Side-chain changes in a minibinder designed against a Corynebacterium transposase

The target is a transposase from Corynebacterium, or possibly one domain of it. The starting minibinder sits along the target's C-terminal helix, which presents hydrophobic and aromatic side chains between charged ones, and reaches the short tail beyond. All structures here are models of the complex, and all binding outcomes are predictions drawn from them, not measurements.

Target sequence: MPRYSEQFKRDAVALYENNEDLSLHAASAELGVNRSSLYSWIKQYGTGKRARTKTLRDKAQATTDSERIRQLEKEVSKLREERDILRKAAKYFAEETRW

Starting binder sequence: SSELERRLDAVAREASARLSPRFALNVALMERDDEEIELRFFLIIIRERDASGRPIPAPIHPLGDIRVPAGDEDRAVAKARRIVNGFVALVRR

Predicted complex (target, then binder):
Amino acid sequence: MPRYSEQFKRDAVALYENNEDLSLHAASAELGVNRSSLYSWIKQYGTGKRARTKTLRDKAQATTDSERIRQLEKEVSKLREERDILRKAAKYFAEETRW
Amino acid sequence: SSELERRLDAVAREASARLSPRFALNVALMERDDEEIELRFFLIIIRERDASGRPIPAPIHPLGDIRVPAGDEDRAVAKARRIVNGFVALVRR
């Protein structure tokens, strides 16, 4: 049963964290270690770099969506105002004009 | 254009000034013969204005017609004014 030094485990985690395109499977295969071991070491020695990068990307996308929603809400408000005055006009003028 | 059309335009402009700048009323002389004057009311929704503040063409919504006996332009103008002012009062509530 292979025993890995603390330094090897830290280096393995660094390889994973610094190569965003490298899957856990691919990283473990390249290192010759099983995936569960590498996963364990990531939890133990990881800085959270890849998770933090993903969070920043997700936040940027949500901000863009928030801007889109705000624009749509403004447009809906304008359309509701137009609809409301048209409803009032239709009822009022039906009573005040003749056909 | 006729004096009646000028008076109707003034009625519509005065009423429109009391609405949000997003809306304008128009009163048009549709037909006139020996028997009747026919007027039509329109609501204009203003979504854009040019650099001088003039409305860019927008959908025009016909609202309804009235007919008034020919030869009584004062009555036609007074009735148009009553109708548009009543609508403005309703909208402003």
């Amino acid at each position: 049963m292979p025993r890995y030094s603390e330094q090897f485990k830290r280096d393995a985690v660094a390889l994973y964290e610094n190569n965003e395109d490298l899957s856990l499977h691919a990283a473990s295969a390249e290192l010759g270690v099983n995936r569960s071991s590498l996963y364990s070491w990531i939890k133990q020695y990881g800085t959270g770099k890849r998770a933090r990068t993903k969070t920043l990307r997700d936040k940027a996308q949500a901000t863009t969506d928030s801007e889109r929603i705000r624009q749509l809400e403004k447009e809906v408000s304008k359309l509701r105002e137009e609809r409301d005055i048209l409803r009032k006009a239709a009822k009022y003028f039906a009573e005040e004009t003749r056909w | 254009s006729s004096e009646l059309e000028r008076r109707l335009d003034a009625v519509a402009r005065e009423a429109s000034a009391r609405l949000s700048p997003r809306f304008a009323l128009n009163v048009a002389l549709m037909e006139r013969d020996d028997e009747e004057i026919e007027l039509r009311f329109f609501l204009i929704i203003i979504r854009e204005r040019d650099a001088s503040g003039r409305p860019i063409p927008a959908p025009i919504h016909p609202l309804g017609d009235i007919r008034v006996p020919a030869g009584d332009e004062d009555r036609a103008v007074a009735k148009a004014r009553r109708i548009v002012n009543g609508f403005v009062a309703l909208v402003r509530r």

Each step makes one or more swaps in the baseline, the best design so far, and is judged against it.

Step 1 combines F41Y and F87L, and the variant's predicted hold on the target is far looser. In the baseline, binder F41 rests against target F93 and T97, while binder F87 lies among I85, K88, A89, Y92 and F93. The variant yields no reliable placement. Tyrosine adds a hydroxyl to a largely nonpolar contact and leucine covers less surface than phenylalanine, so either swap could be responsible.

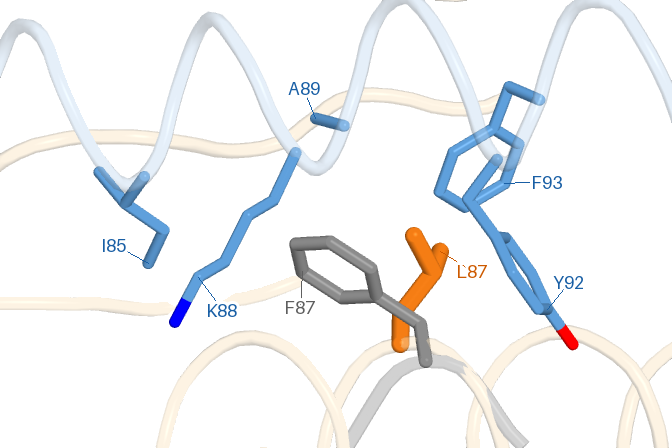
F87L, with the variant laid onto the earlier pose, shows the old side chain in gray, the new in orange, and target I85, K88, A89, Y92 and F93 in blue. Only one of the repeated predictions is pictured each time, with dashes for its possible hydrogen bonds; only those that persist from model to model count as bonds in the text.

Step 2 makes E38R, which is predicted to bind better than the baseline. Neither side chain at this second-strand position keeps a contact with the target, but binder R67 gains a hydrogen bond to the backbone of target W99. The benefit is presumably indirect, perhaps through altered charge on the sheet. E38R is carried forward.

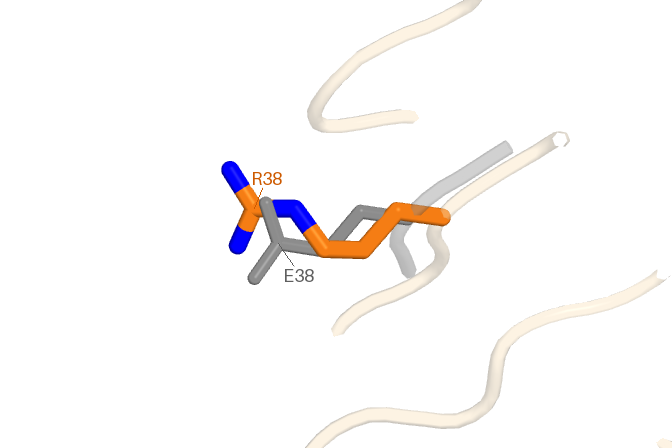
E38R is shown with no target residue near enough to draw.

In step 3, the computed effect of H61M on binding is neutral. Methionine meets target L86 just as histidine does, while binder L63 loses contact with target A89. A more hydrophobic side chain apparently adds little here, and H61 stays.

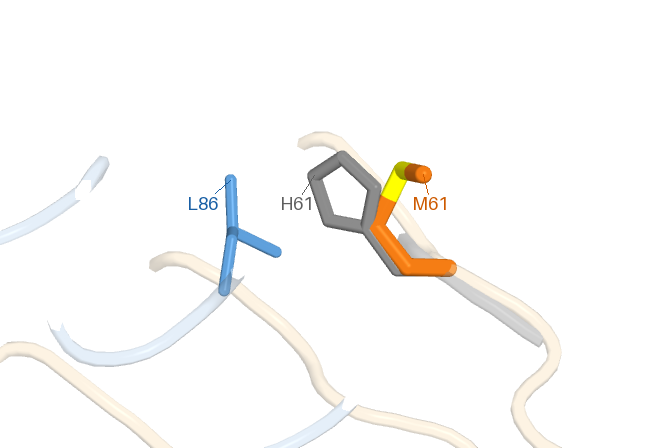
H61M is shown beside target L86.

Step 4 pairs L63I with V91D, and the modelled hold is much looser. Binder L63 touches target A89 and F93, whereas isoleucine keeps only F93. V91 lies against target I85, but aspartate only grazes I85 and K88. The binder shifts, and its R22 and F23 lose contacts around target K78, E81 and E82. A charge beside hydrophobic I85 is a plausible cause, although the swaps are not tested apart.

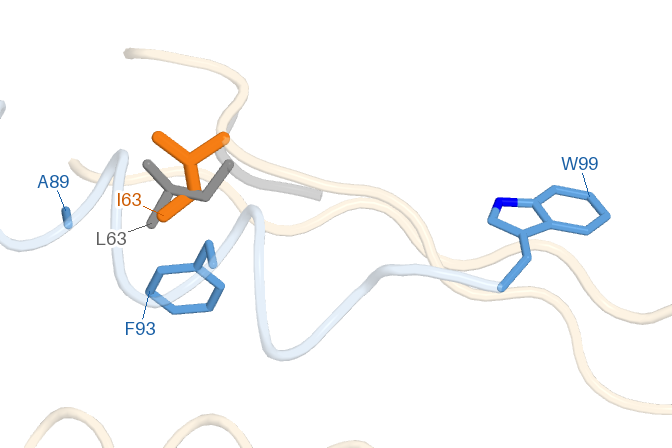
L63I is shown with target A89, F93 and W99.

Step 5, with E31S and D65E, is expected to bind about as well as the baseline. Binder position 31 has no lasting target contact either way. Glutamate at 65 preserves the main-chain hydrogen bond to target R98 and lies against W99, while binder R67 loses both its bond to W99 and its unfavorable proximity to R98. These changes may offset one another, and neither swap is kept.

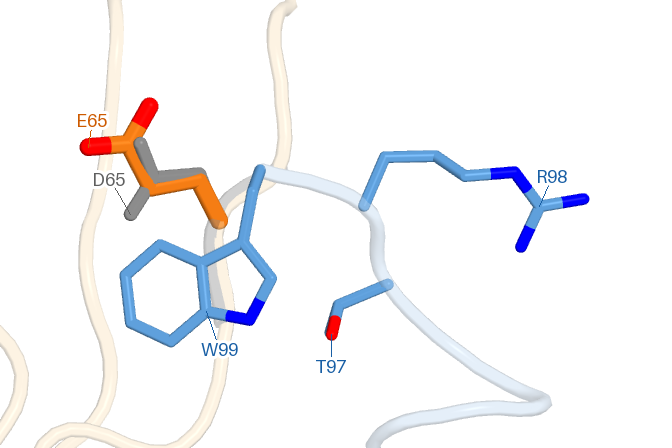
D65E is shown with target T97, R98 and W99.

In step 6, the predicted effect of F41W with L90Q is a large reduction in binding. The baseline sets binder F41 against target F93 and T97, and L90 against Y92, but the variant cannot be positioned with confidence. Tryptophan may be too bulky, or glutamine too polar for the tyrosine ring.

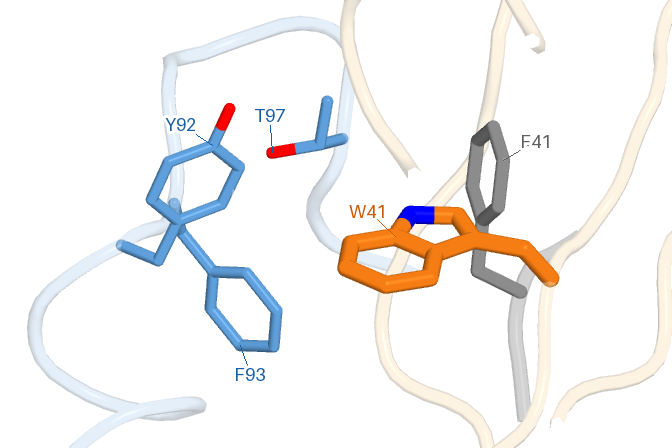
F41W is shown with target Y92, F93 and T97.

Step 7 introduces R47W and P59R, and the computed hold is firmer. In a binder loop, R47 forms a salt bridge with target E82; tryptophan instead lies against L79 and E82 and hydrogen-bonds to E82. Arginine at 59 brushes target L15, E30, E82 and L86, where proline makes no regular contact. The binder also gains contacts near the target's N terminus, with N26 bonding to S5, A28 meeting Y4 and M30 meeting P2. The broader interface plausibly outweighs the loss of the R47 and R22 salt bridges to E82 and of L63's contact with A89. Neither swap can be credited alone, and both join E38R in the baseline.

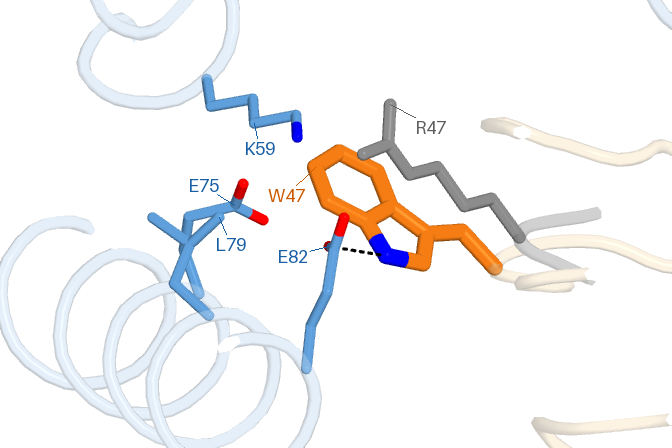
R47W, with the old binder laid onto the new pose, is shown with target K59, E75, L79 and E82.

Step 8 makes K79R, and the variant is predicted to bind about equally well. Lysine on the binder's second helix stays clear of the target, and arginine only skims target E96, probably too lightly for the opposite charges to matter. K79 stays.

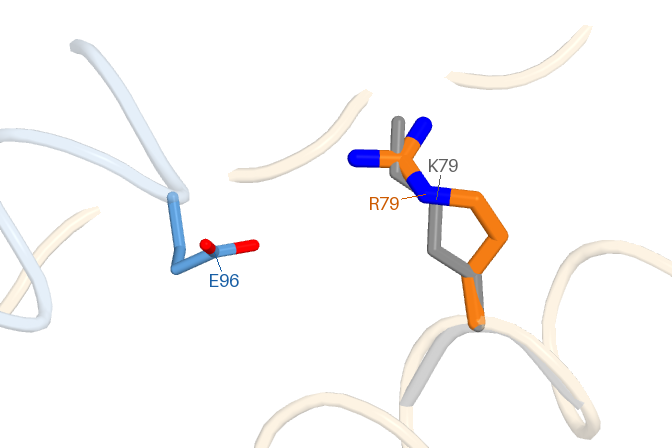
K79R is shown beside target E96.

In step 9, the modelled effect of E35R is neutral. This binder loop position does not engage the target with either charge, and the swap is dropped. Turning glutamate into arginine therefore seems to bring no general benefit.

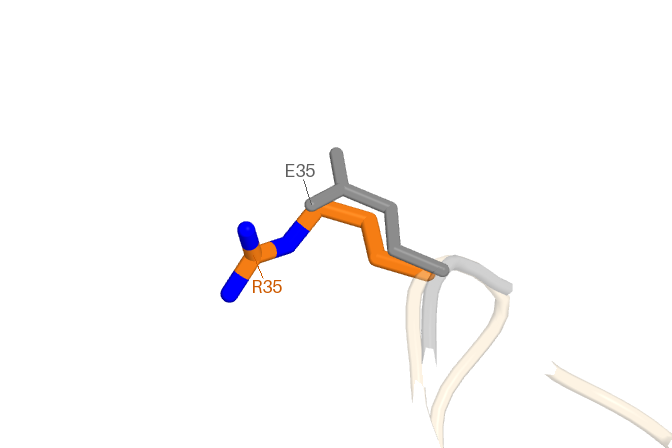
E35R is shown with no target residue within drawing range.

Step 10 joins E31S and K79R, and the expected hold is neither firmer nor looser. Binder position 31 remains uninvolved, R79 again just reaches target E96, and binder P62 loses contact with target L31. Both edited positions appear peripheral, and the baseline stands.

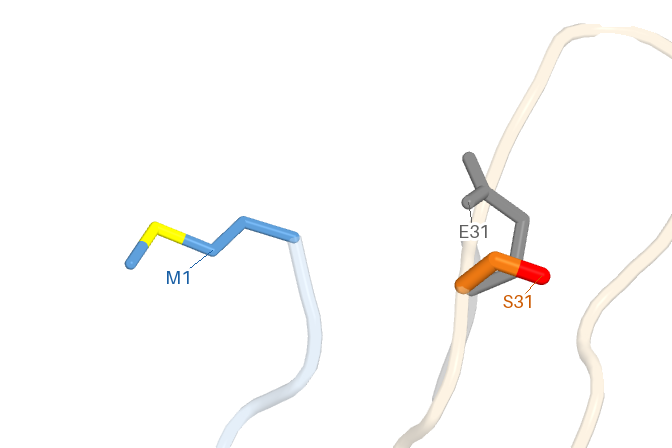
E31S is shown near target M1.

Step 11, with I46V and D65E, is predicted to bind worse. Neither residue at binder position 46 holds a target contact, and E65 keeps the backbone bond to target R98 while touching W99. Elsewhere, binder N26, A28 and L29 lose their contacts with target S5, Y4 and R3, although A28 picks up F8 and L43 picks up L86. A loosened N-terminal attachment may explain the decline, but it cannot be assigned to either swap.

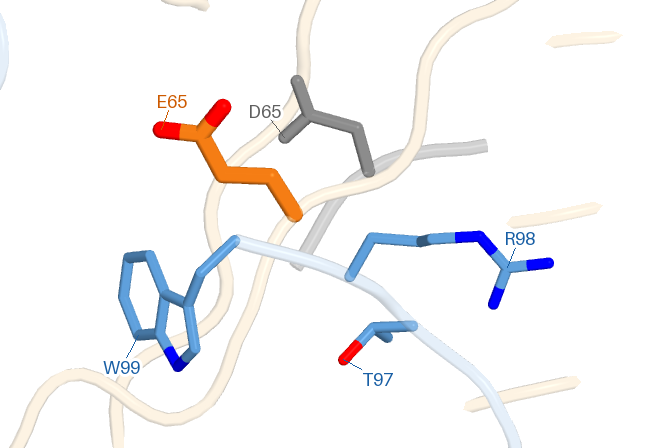
D65E is shown beside target T97, R98 and W99.

In step 12, the computed effect of N26V is a reduction in binding. Asparagine on the binder's first strand hydrogen-bonds to target S5 and touches F8. Valine, whose side chain cannot form hydrogen bonds, does neither. Binder E5 and L29 also release target R3, and A28 releases Y4, while R22 and L43 regain E82 and L86. This suggests that N26 helps secure the whole N-terminal stretch, and it is retained.

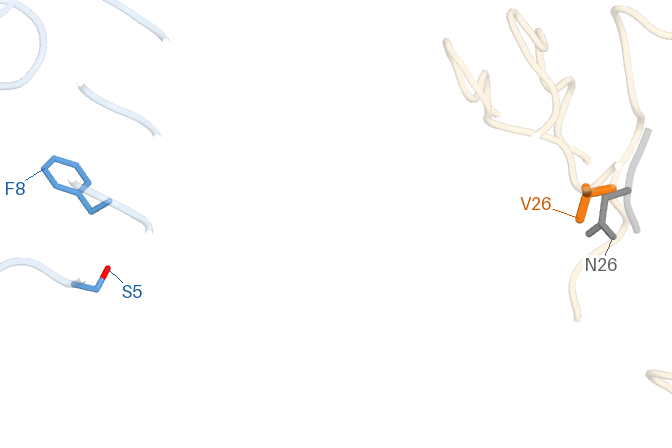
N26V is shown with target S5 and F8.

Step 13 makes D65N, and the predicted hold is far looser. The backbone bond to target R98 survives, but binder P62 loses target L31 and W99, and R67 loses its bond to W99; binder R40 gains one to the backbone of target G32. Asparagine is close to aspartate in shape, so the missing charge is the likely cause. An acid here may ease the approach of binder R67 to target R98, both positive.

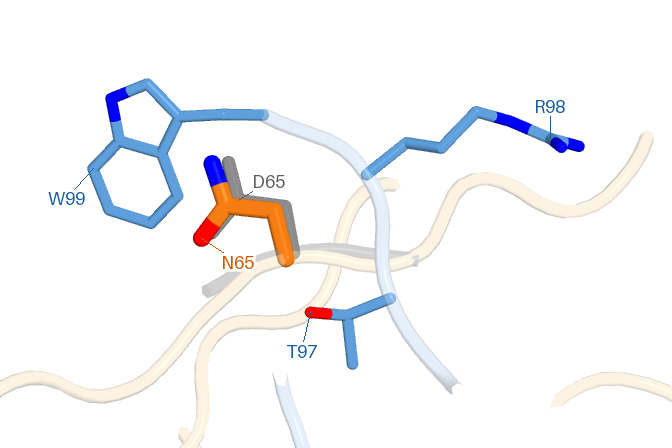
D65N is shown with target T97, R98 and W99.

Step 14 makes E3D, which is expected to bind as well as the baseline. Both acids sit on the binder's first helix without engaging the target, so little changes and E3 stays.

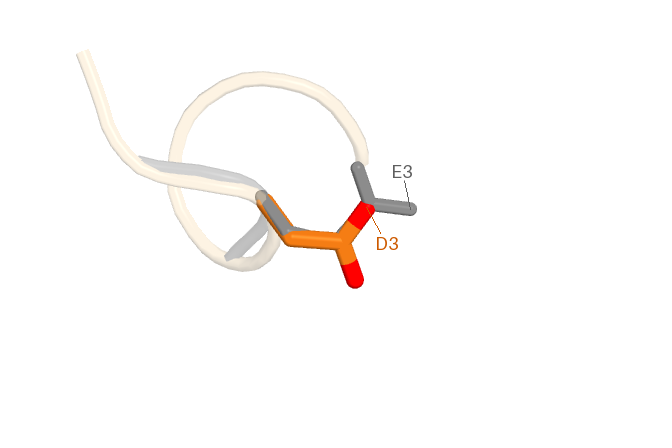
E3D is shown with no target residue close enough to appear.

In step 15, the modelled effect of E14R with D65E is weaker binding. Binder position 14 stays off the interface, and E65 again bonds to the target R98 backbone and touches W99. Binder R67 moves away from R98 and W99, W47 loses target L79, and R40 gains a bond to target G32. Since D65E also appears in a neutral variant, these contacts do not settle which swap is at fault.

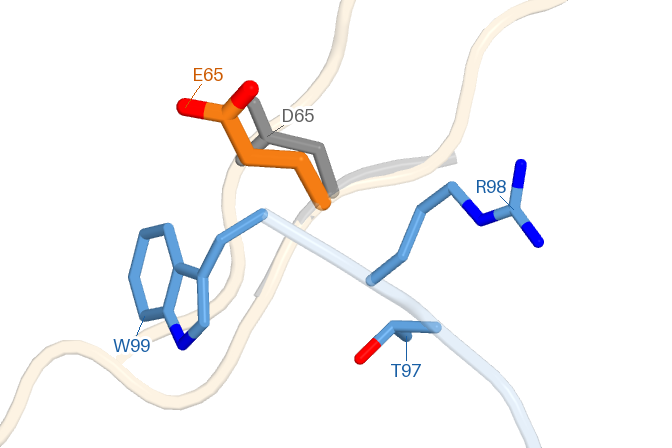
D65E is shown next to target T97, R98 and W99.

Step 16 combines I60T and G64K, and the computed hold is much looser. Binder I60 nestles among target F8, D11, L15 and L31, and the smaller, more polar threonine loses them all. G64 lies lightly against target T97, R98 and W99, whereas lysine meets F93. The binder shifts, and its E5 and N26 lose their N-terminal contacts. An emptied hydrophobic patch, crowding at the tail, or both could account for this.

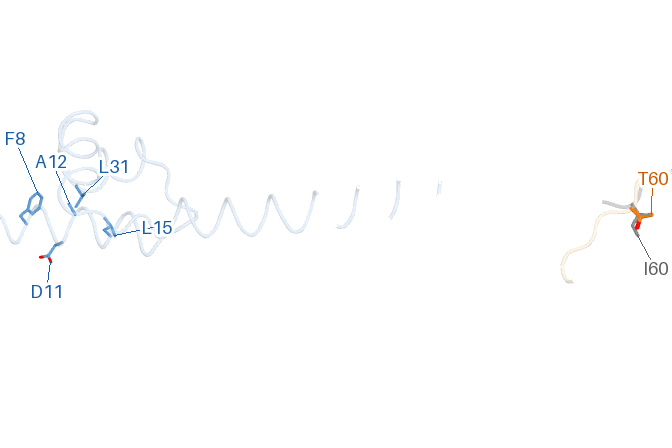
I60T is shown with target F8, D11, A12, L15 and L31.

Step 17 makes G86A, and the variant is predicted to bind about equally well. Alanine on the binder's second helix rests against target Y92, which glycine hardly reaches. Binder I83 also gains packing with Y92, but the F87 backbone loses its hydrogen bond to that residue. The exchange appears even, and G86 stays.

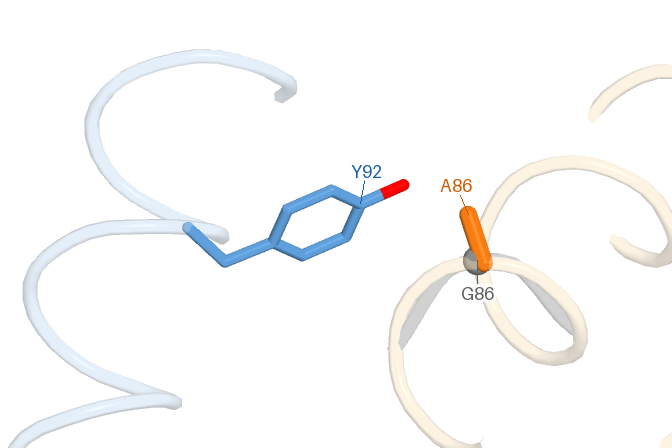
G86A is shown beside target Y92.

In step 18, the predicted effect of I45L with W47R is a reduction in binding. Leucine at binder position 45 adds target L86 to isoleucine's contact with E82. Arginine at 47 restores the salt bridge to E82, and binder R22 regains its own, but the contact with target L79 disappears. This is consistent with tryptophan suiting the site better, although I45L may contribute.

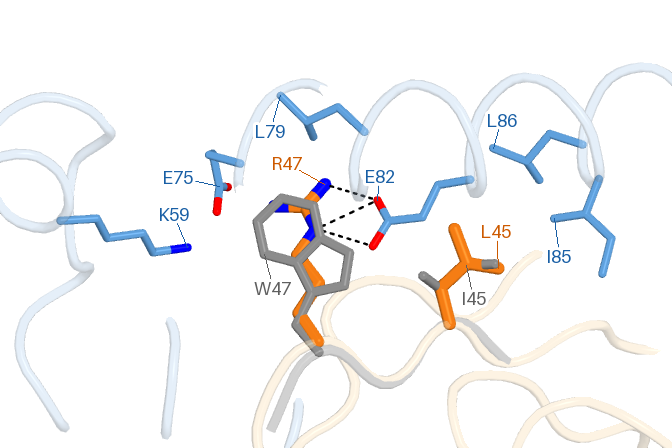
W47R and I45L are shown with target K59, E75, L79, E82, I85 and L86.

The best design overall is that of step 7, carrying E38R, R47W and P59R. It is predicted to bind far better than the starting design, and its interface is modelled with confidence.

Final binder sequence: SSELERRLDAVAREASARLSPRFALNVALMERDDEEIRLRFFLIIIWERDASGRPIPARIHPLGDIRVPAGDEDRAVAKARRIVNGFVALVRR

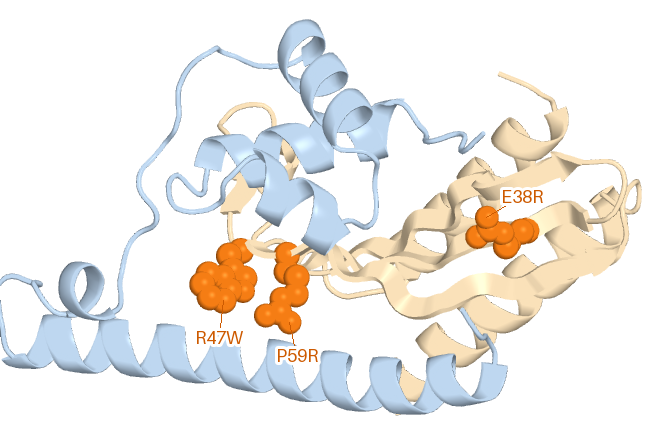
The final complex is shown with the target in pale blue, the binder in pale orange, and side chains that differ from the start as orange spheres.

The predictions favor a binder that engages both ends of this target. Along the C-terminal helix, they favor nonpolar side chains at binder F41, L63, F87, L90 and V91, covering target I85, Y92 and F93, with W47 spanning L79 and E82. At the N-terminal end, they favor a hydrogen-bonding asparagine at 26 for target S5 and a hydrophobic side chain at 60 for F8, L15 and L31. At the tail, they favor an acid at binder position 65, with aspartate the safer choice, and room at glycine 64. Arginine at 38 appears to help indirectly, while arginine at 59 is supported only together with W47.

The models disfavor replacing N26 with valine and neutralizing D65. They also caution against polar or resized side chains in the hydrophobic contacts, though that evidence comes from paired swaps. Extra salt bridges to target E82 accompany weaker predicted binding when other contacts are lost, and the swaps tried at binder positions 3, 31, 35, 61, 79 and 86 offer no predicted gain.